# Designing a minibinder for the sheet edge of a DUF4286 protein

Along one edge of its beta sheet, a DUF4286 domain-containing protein from Bacteroidota offers a strand whose backbone can pair with a partner. Beside it lies a hydrophobic patch bordered by charged residues. The 94-residue minibinder followed here covers this surface with a strand of its own and neighbouring helices. All structures and binding effects described are model predictions, not experimental findings.

Target sequence: MIIYNVTIQVDWSIHEDWLQWMNSVHIPETLNTGMFTHHRLVRLLEVEETDGPTYAVQYFTPTVFNYHQFKDNFSGYIRQKEIENWGDKMISFATVMQVVDEV

Starting binder: GDDDDDDADAVIEVIDVEITVRPGLGPKARRRARRLIYVALRQIIAAIVSSASSRGVSPDKVRRRLEKAYRKFEEKLDEFEREADDDDDDDDDD

Structure prediction before any mutation:
């Protein structure tokens, strides 16, 4: 299982609008690519929030192939929309992880 | 059924790291991006150490996964810092 984890900080001035946009636009658009099976959106607790809150959205897929298809075909235009809507007020950092179970 | 919380305790390995910011960030946005990189790194380190310990993963495998995570983050941090320096060069000549 692959987790595409995006850690996001947003400026306080856009927080409510961004959260609505995440739930109504960005997350549905990402899932509608067909590359991920589900998502989880969380707010990080116990982090510095002077400049704004920090969230993580996690997208889950069974294969690294689906992640590479997402990266190659969809992620670029999705990121461009983030920049066009929010500029420097939304900053994100993606970490791609494989679930590895060991006895 | 209540053992469906596997993804919360899953043992993980970092395979890619990416920053979604435009070139030419202002100083405030650049500081926020740098801080966010370290927040994300700390989360991943904690996940690797905590889940590996509870599952009995060997210290050697834990160390390798941590080293891979640090290397991936360092590469992206260096790339991010290099772009910032390039944007500032022409303002400092005089």

The binder's strand, residues 10 to 20, runs antiparallel to the target's Ser92 to Val100, while its second and third helices close around the target's Phe93. Each variant is made from and compared with the best design so far, called the reference, which is initially the starting binder.

## Isoleucine 19 to valine

Replacing isoleucine 19 with valine leaves the modelled interaction about the same. Both residues rest against the target's Phe93 from the binder's strand, so the extra carbon of isoleucine appears dispensable. The reference keeps Ile19.

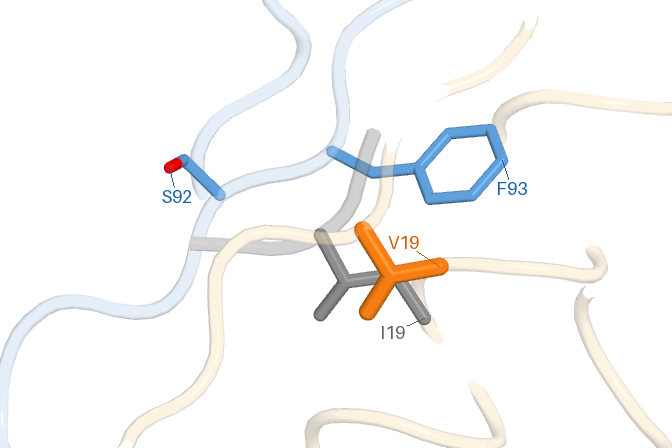
Isoleucine 19 to valine, with the old side chain in gray, the new one in orange, and target residues Ser92 and Phe93 in blue. Dashes in these pictures mark polar contacts in a single prediction; the discussion ignores those that don't recur across predictions.

## Isoleucine 15 to leucine, arginine 55 to lysine

This variant changes isoleucine 15 to leucine and arginine 55 to lysine, and the predicted effect is negative. In the reference, the strand's Ile15 pairs with and touches the target's Val96, while Arg55 in the second helix forms a salt bridge with the target's Asp101. Although both replacements are conservative, the variant cannot be placed reliably on the target, leaving the cause open. Neither is kept.

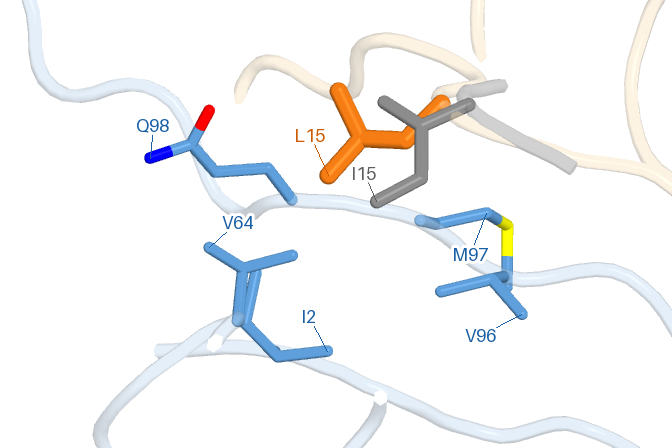
Isoleucine 15 to leucine, near target residues Val64, Val96 and Gln98.

## Isoleucine 15 to methionine, arginine 32 to asparagine

Changing isoleucine 15 to methionine and arginine 32 to asparagine has a neutral predicted effect. Met15 keeps the backbone pairing and also reaches the target's Val64, Met97 and Gln98. In the second helix, Asn32 gives up arginine's hydrogen bonds to the target's Gln9 and Lys89 backbone but forms one to its Asp51. Gains and losses may cancel, or both may be minor. The reference stands.

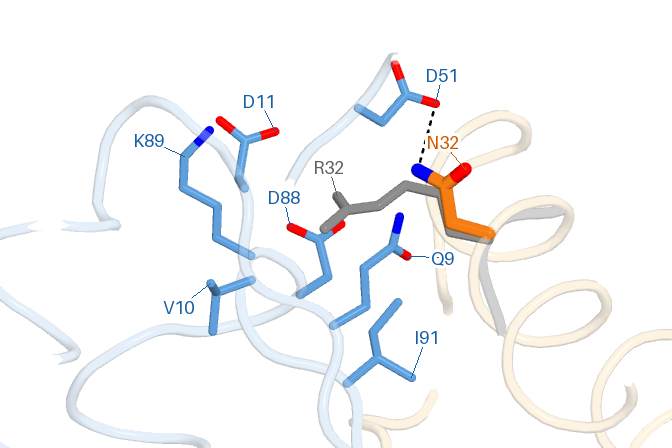
Arginine 32 to asparagine, among target residues Gln9, Asp51, Lys89 and Ile91.

## Glutamate 18 to lysine, arginine 32 to lysine

With glutamate 18 and arginine 32 both changed to lysine, the modelled interaction gets weaker. The strand's Glu18 forms a salt bridge with the target's Arg79 in the reference, which lysine cannot do. Lysine also offers fewer hydrogen-bond donors than Arg32. With no dependable structure for the variant, neither change can be singled out, and both are dropped.

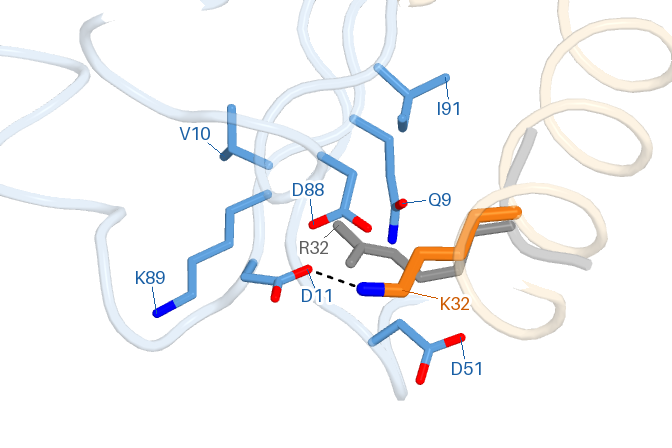
Arginine 32 to lysine, with target residues Gln9, Asp51, Asp88 and Lys89.

## Valine 17 to tryptophan

The predicted effect of valine 17 to tryptophan is negative. Val17 points from the strand toward the target's Phe93, which several other binder side chains also surround. The variant's position on the target is uncertain, but a plausible inference is that the large indole ring finds no room. Valine stays.

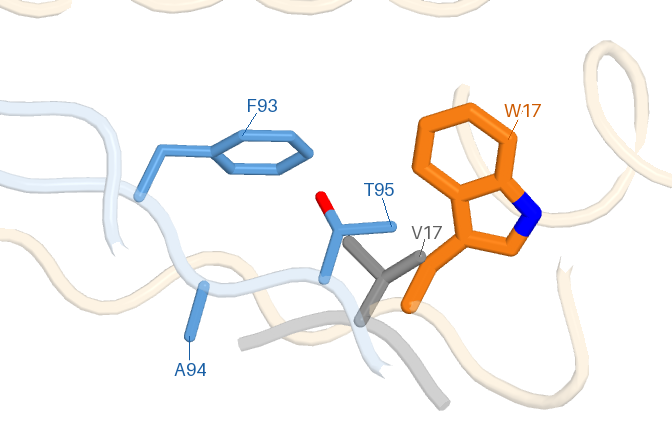
Valine 17 to tryptophan, beside target residues Phe93, Ala94 and Thr95.

## Glutamate 18 to arginine

Glutamate 18 to arginine makes little difference to the modelled interaction. The salt bridge to the target's Arg79 disappears and the new side chain lies against its Lys71, while the backbone bond to its Ala94 holds. Charge reversal here is thus tolerated, which argues against it as the sole reason for the double-lysine result. The reference is unchanged.

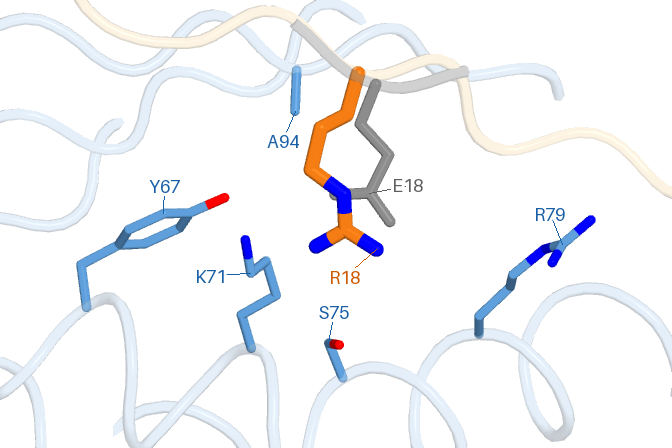
Glutamate 18 to arginine, with target residues Lys71, Arg79 and Ala94.

## Leucine 36 to tyrosine, lysine 61 to arginine

When leucine 36 becomes tyrosine and lysine 61 becomes arginine, the modelled interaction weakens. Leu36, in the second helix, nestles among the target's Thr7, Ile8, Ile91, Ser92 and Phe93, whereas Lys61 in the third helix has no lasting partner. Crowding by tyrosine seems the likelier cause, though no trustworthy complex emerges to confirm it. The pair is set aside.

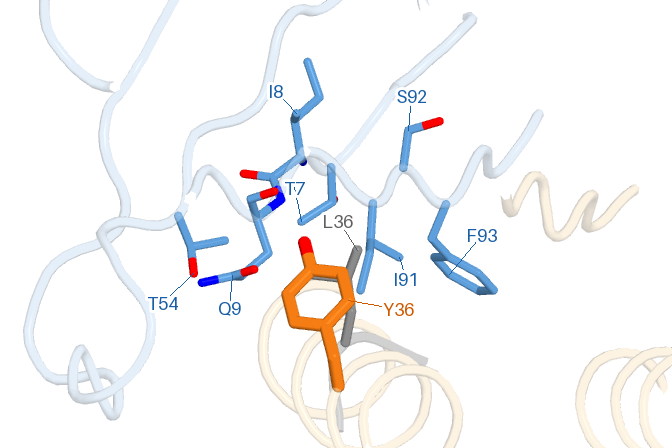
Leucine 36 to tyrosine, among target residues Thr7, Ile91 and Phe93.

## Aspartate 7 to serine

For aspartate 7 to serine, the predicted effect is neutral. Neither residue engages the target consistently from this spot in the first helix. Elsewhere, the binder's Glu18 gains a hydrogen bond to the target's Tyr67, and its Val11 loses packing against the target's Val100. Aspartate is retained.

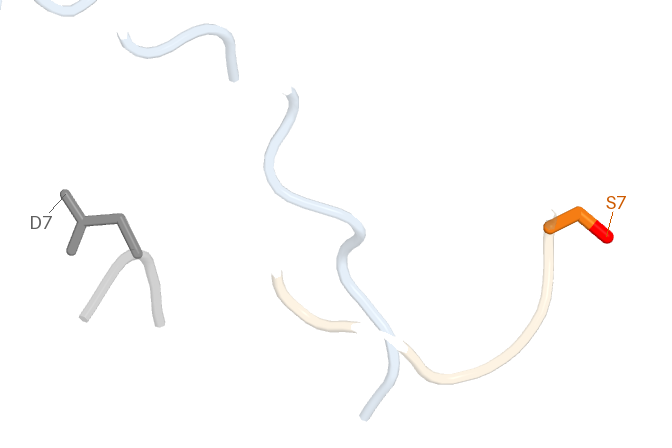
Aspartate 7 to serine, with the old binder overlaid on the new pose and no target residue near enough to draw.

## Glutamate 18 to glutamine

After glutamate 18 to glutamine, the modelled interaction holds steady. Gln18 exchanges the salt bridge for a hydrogen bond to the target's Tyr67 and contact with its Lys71. Negative, positive and neutral residues perform alike here as single replacements, suggesting that their shared backbone bond to the target's Ala94 matters more than charge. The reference keeps Glu18.

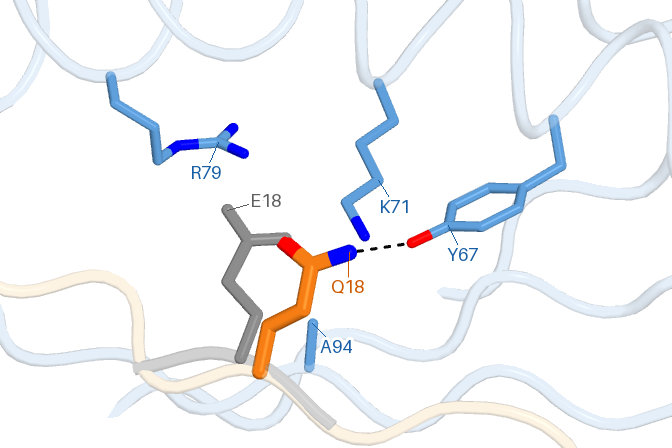
Glutamate 18 to glutamine, near target residues Tyr67, Lys71, Arg79 and Ala94.

## Valine 11 to leucine, glutamate 13 to isoleucine

Together, valine 11 to leucine and glutamate 13 to isoleucine have a negative predicted effect. The original strand residues pair with the target's Val100 and Gln98, respectively. Those backbone bonds could in principle survive either replacement, yet the variant settles into no convincing arrangement. The contacts do not explain why, and the reference stands.

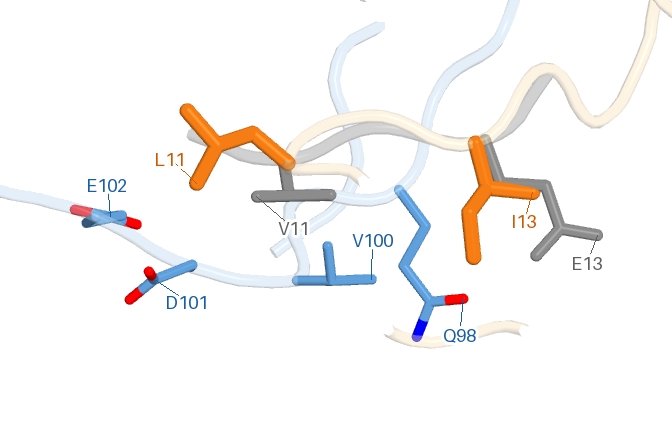
Valine 11 to leucine and glutamate 13 to isoleucine, alongside target residues Gln98 and Val100.

## Alanine 10 to arginine, threonine 20 to asparagine

Changing alanine 10 to arginine and threonine 20 to asparagine makes the modelled interaction stronger. At one end of the strand, Arg10 preserves alanine's contact with the target's Val99. At the other, Asn20 keeps the hydrogen bonds to the target's Ser92 and adds packing against that serine and the target's Arg79.

Other binder residues also gain target partners: Glu13 meets Val100, Arg32 bonds to the Asp88 backbone, and Lys76 reaches Phe93. The fit may be closer overall, but neither replacement can take the credit alone. This variant becomes the reference.

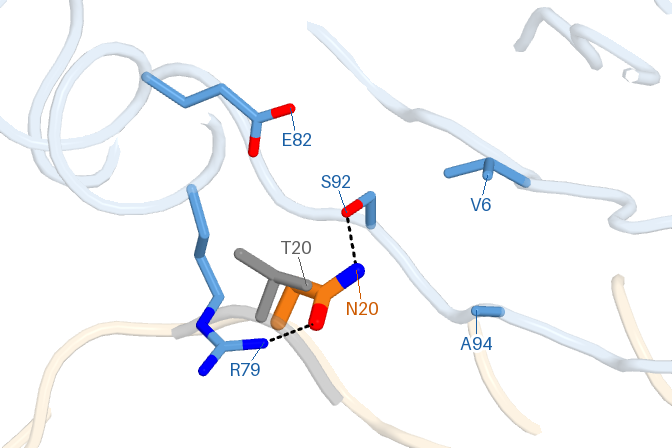
Threonine 20 to asparagine, with target residues Arg79, Glu82 and Ser92.

## Leucine 25 to aspartate, arginine 35 to isoleucine

Leucine 25 to aspartate, combined with arginine 35 to isoleucine, has a strongly negative predicted effect. In the reference, the loop residue Leu25 only grazes the target's Asp88, and Arg35 in the second helix forms a salt bridge with the target's Asp51. The variant has no reliable placement, but adding an acid and removing a base beside this acidic surface is plausibly unfavorable. Both are discarded.

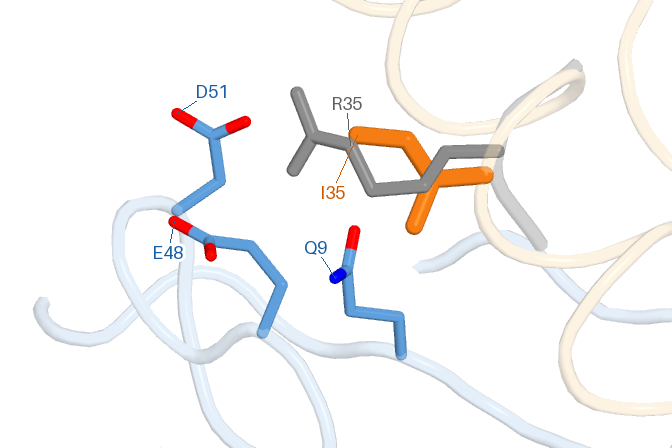
Arginine 35 to isoleucine, near target residues Gln9, Glu48 and Asp51.

## Isoleucine 12 to leucine

With isoleucine 12 changed to leucine, the modelled interaction gets stronger. Ile12 touches the target's Met97 from the strand, while Leu12 spans both that methionine and the target's Val99. Moving the branch one carbon outward seems to suit this hydrophobic surface. The gain comes even though the binder's Glu18 loses its salt bridge and its Arg32 leaves the target's Ile91. Leu12 joins the reference.

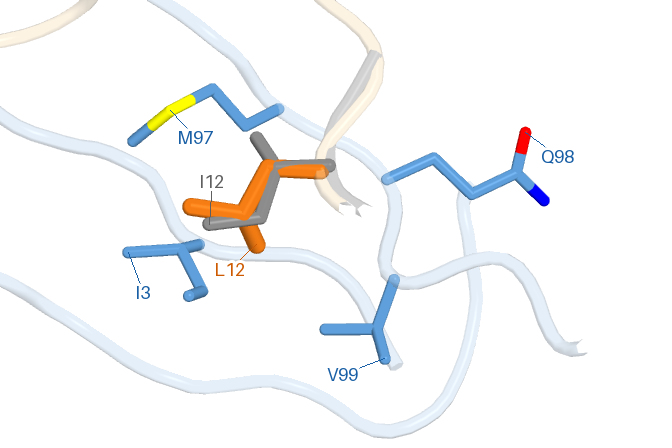
Isoleucine 12 to leucine, beside target residues Ile3, Met97 and Val99.

## Aspartate 6 to proline

Aspartate 6 to proline leaves the modelled interaction essentially unchanged. Proline can disturb a helix, but this first-helix position makes no persistent target contact with either residue, which may explain the tolerance. The replacement is not carried forward.

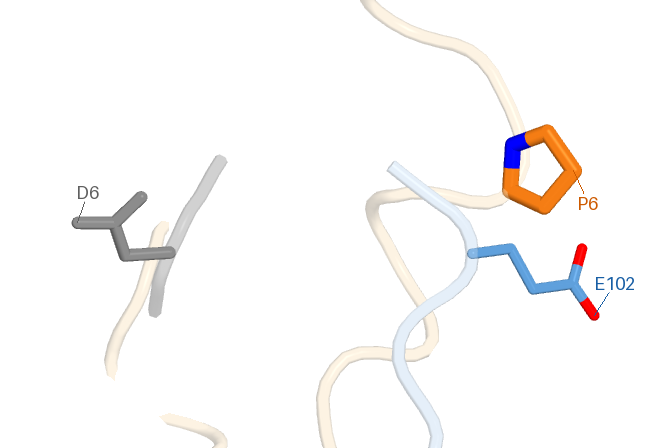
Aspartate 6 to proline, with the old binder overlaid on the new pose and target residue Glu102 drawn.

## Aspartate 9 to glutamate, glutamate 13 to leucine

Replacing aspartate 9 with glutamate and glutamate 13 with leucine makes the modelled interaction much weaker. Asp9, in the loop before the strand, just brushes the target's Asp101, and the longer Glu9 brings its negative charge close to that acid. Leu13 keeps the backbone bond to the target's Gln98. Repulsion is a reasonable suspect, although both variants with a hydrophobic residue at position 13 fare poorly. Neither replacement is adopted.

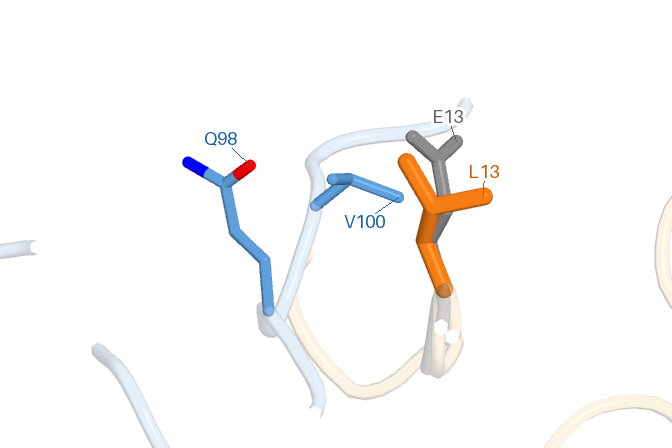
Glutamate 13 to leucine, next to target residues Gln98 and Val100.

## Leucine 12 to phenylalanine, isoleucine 44 to leucine

For leucine 12 to phenylalanine with isoleucine 44 to leucine, the predicted effect is sharply negative. Phe12 loses leucine's hold on the target's Met97 and Val99. In the second helix, Leu44 still meets the target's Met97, but both it and the binder's Val14 part from the target's Thr95. The binder's Arg32 regains the target's Ile91, evidently without compensating. Shape appears to matter here beyond hydrophobicity, and the reference stays.

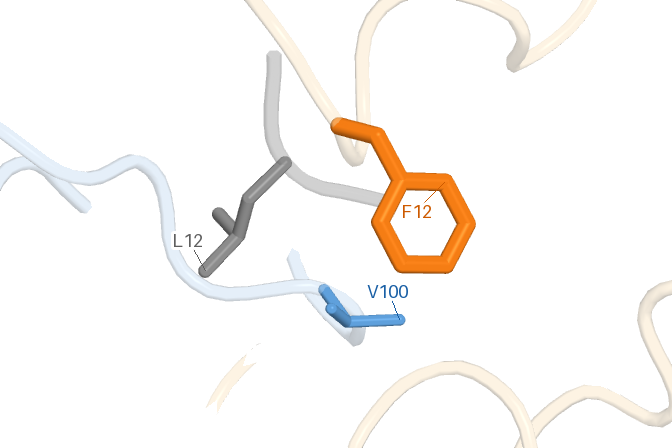
Leucine 12 to phenylalanine, with the old binder overlaid on the new pose and target residue Val100 drawn.

## Isoleucine 19 to leucine, arginine 22 to leucine

Turning both isoleucine 19 and arginine 22 into leucine has a positive predicted effect. Leu19 stays against the target's Phe93. In the loop after the strand, Leu22 gives up a salt bridge to the target's Asp88, yet still lies against that residue and the target's Ile83, and now meets its Gly87 too. Nearby, the binder's Arg32 returns to the target's Ile91 as its Ala29 leaves the target's Asp88.

Nonpolar packing may be worth more than this salt bridge, though the two replacements are not tested separately. Both enter the reference.

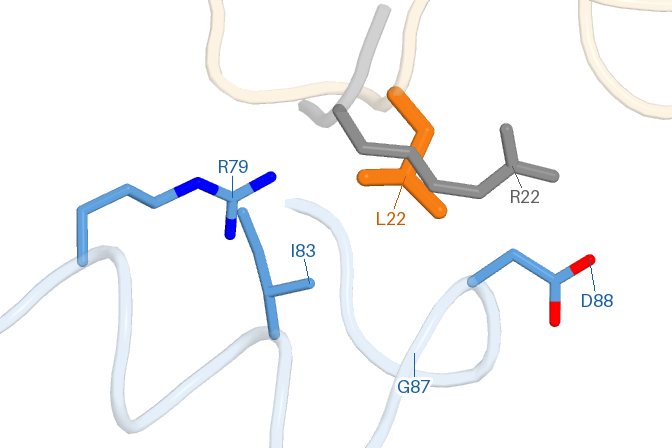
Arginine 22 to leucine, among target residues Ile83, Gly87 and Asp88.

## Aspartate 7 to phenylalanine, alanine 40 to valine

Once aspartate 7 becomes phenylalanine and alanine 40 becomes valine, the modelled interaction gets weaker. Phe7 finds new partners in the target's Ile3 and Met97, and Val40 in the second helix keeps alanine's contacts with the target's Thr7 and Phe93. Despite some gains elsewhere, the binder's Leu12, Val17 and Val21 lose touch with the target's Met97, Thr95 and Ile91, respectively. Either larger side chain could be displacing established packing. The pair is not kept.

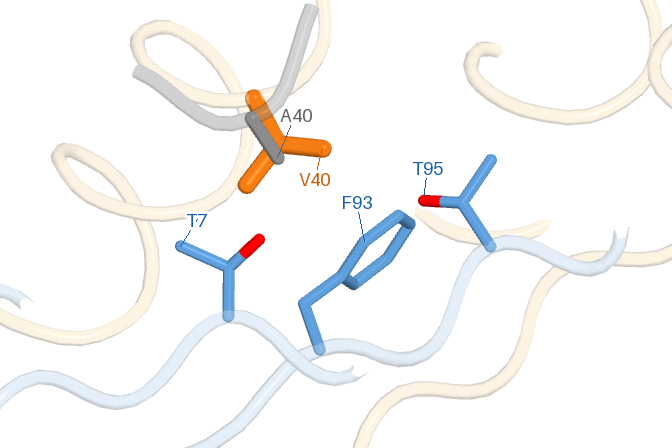
Alanine 40 to valine, with target residues Thr7, Phe93 and Thr95.

## The resulting design

The best design carries alanine 10 to arginine, isoleucine 12 to leucine, isoleucine 19 to leucine, threonine 20 to asparagine and arginine 22 to leucine. Its modelled interaction is much stronger than that of the starting binder, and its interface is predicted with confidence.

Final binder: GDDDDDDADRVLEVIDVELNVLPGLGPKARRRARRLIYVALRQIIAAIVSSASSRGVSPDKVRRRLEKAYRKFEEKLDEFEREADDDDDDDDDD

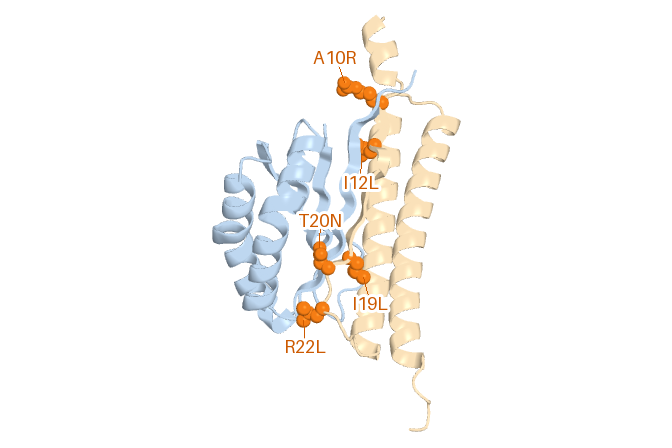
The whole final complex, with the target in pale blue, the binder in pale orange and side chains that differ from the start as orange spheres.

## What this target wants from a binder

The predictions favor a strand whose backbone, at binder positions 11, 13, 15, 16, 18 and 20, pairs with the target's edge from Val100 to Ser92. Position 18 accepts long polar side chains of differing charge. The best design flanks this stretch with Asn20, hydrogen-bonded to the target's Ser92, and Arg10, in a salt bridge with its Asp101.

They also favor closely fitting aliphatic side chains. The binder's Val17, Leu19, Leu36, Ile37 and Ala40 join its Phe73 around the target's Phe93. Ile44 covers the target's Thr95 and Met97, and Leu22 lies by its Ile83. Leucine at position 12, bridging the target's Met97 and Val99, is the one improvement traced to a single replacement. At the acidic border, the best design keeps Arg32 and Arg35 near the target's Asp51.

The clearest thing to avoid is tryptophan at binder position 17. With less certainty, because the evidence comes from paired replacements, the predictions also disfavor extra bulk at 12, 36 and 40, hydrophobic residues at 13, loss of the positive charge at 35, and acids placed close to the target's Asp88 or Asp101.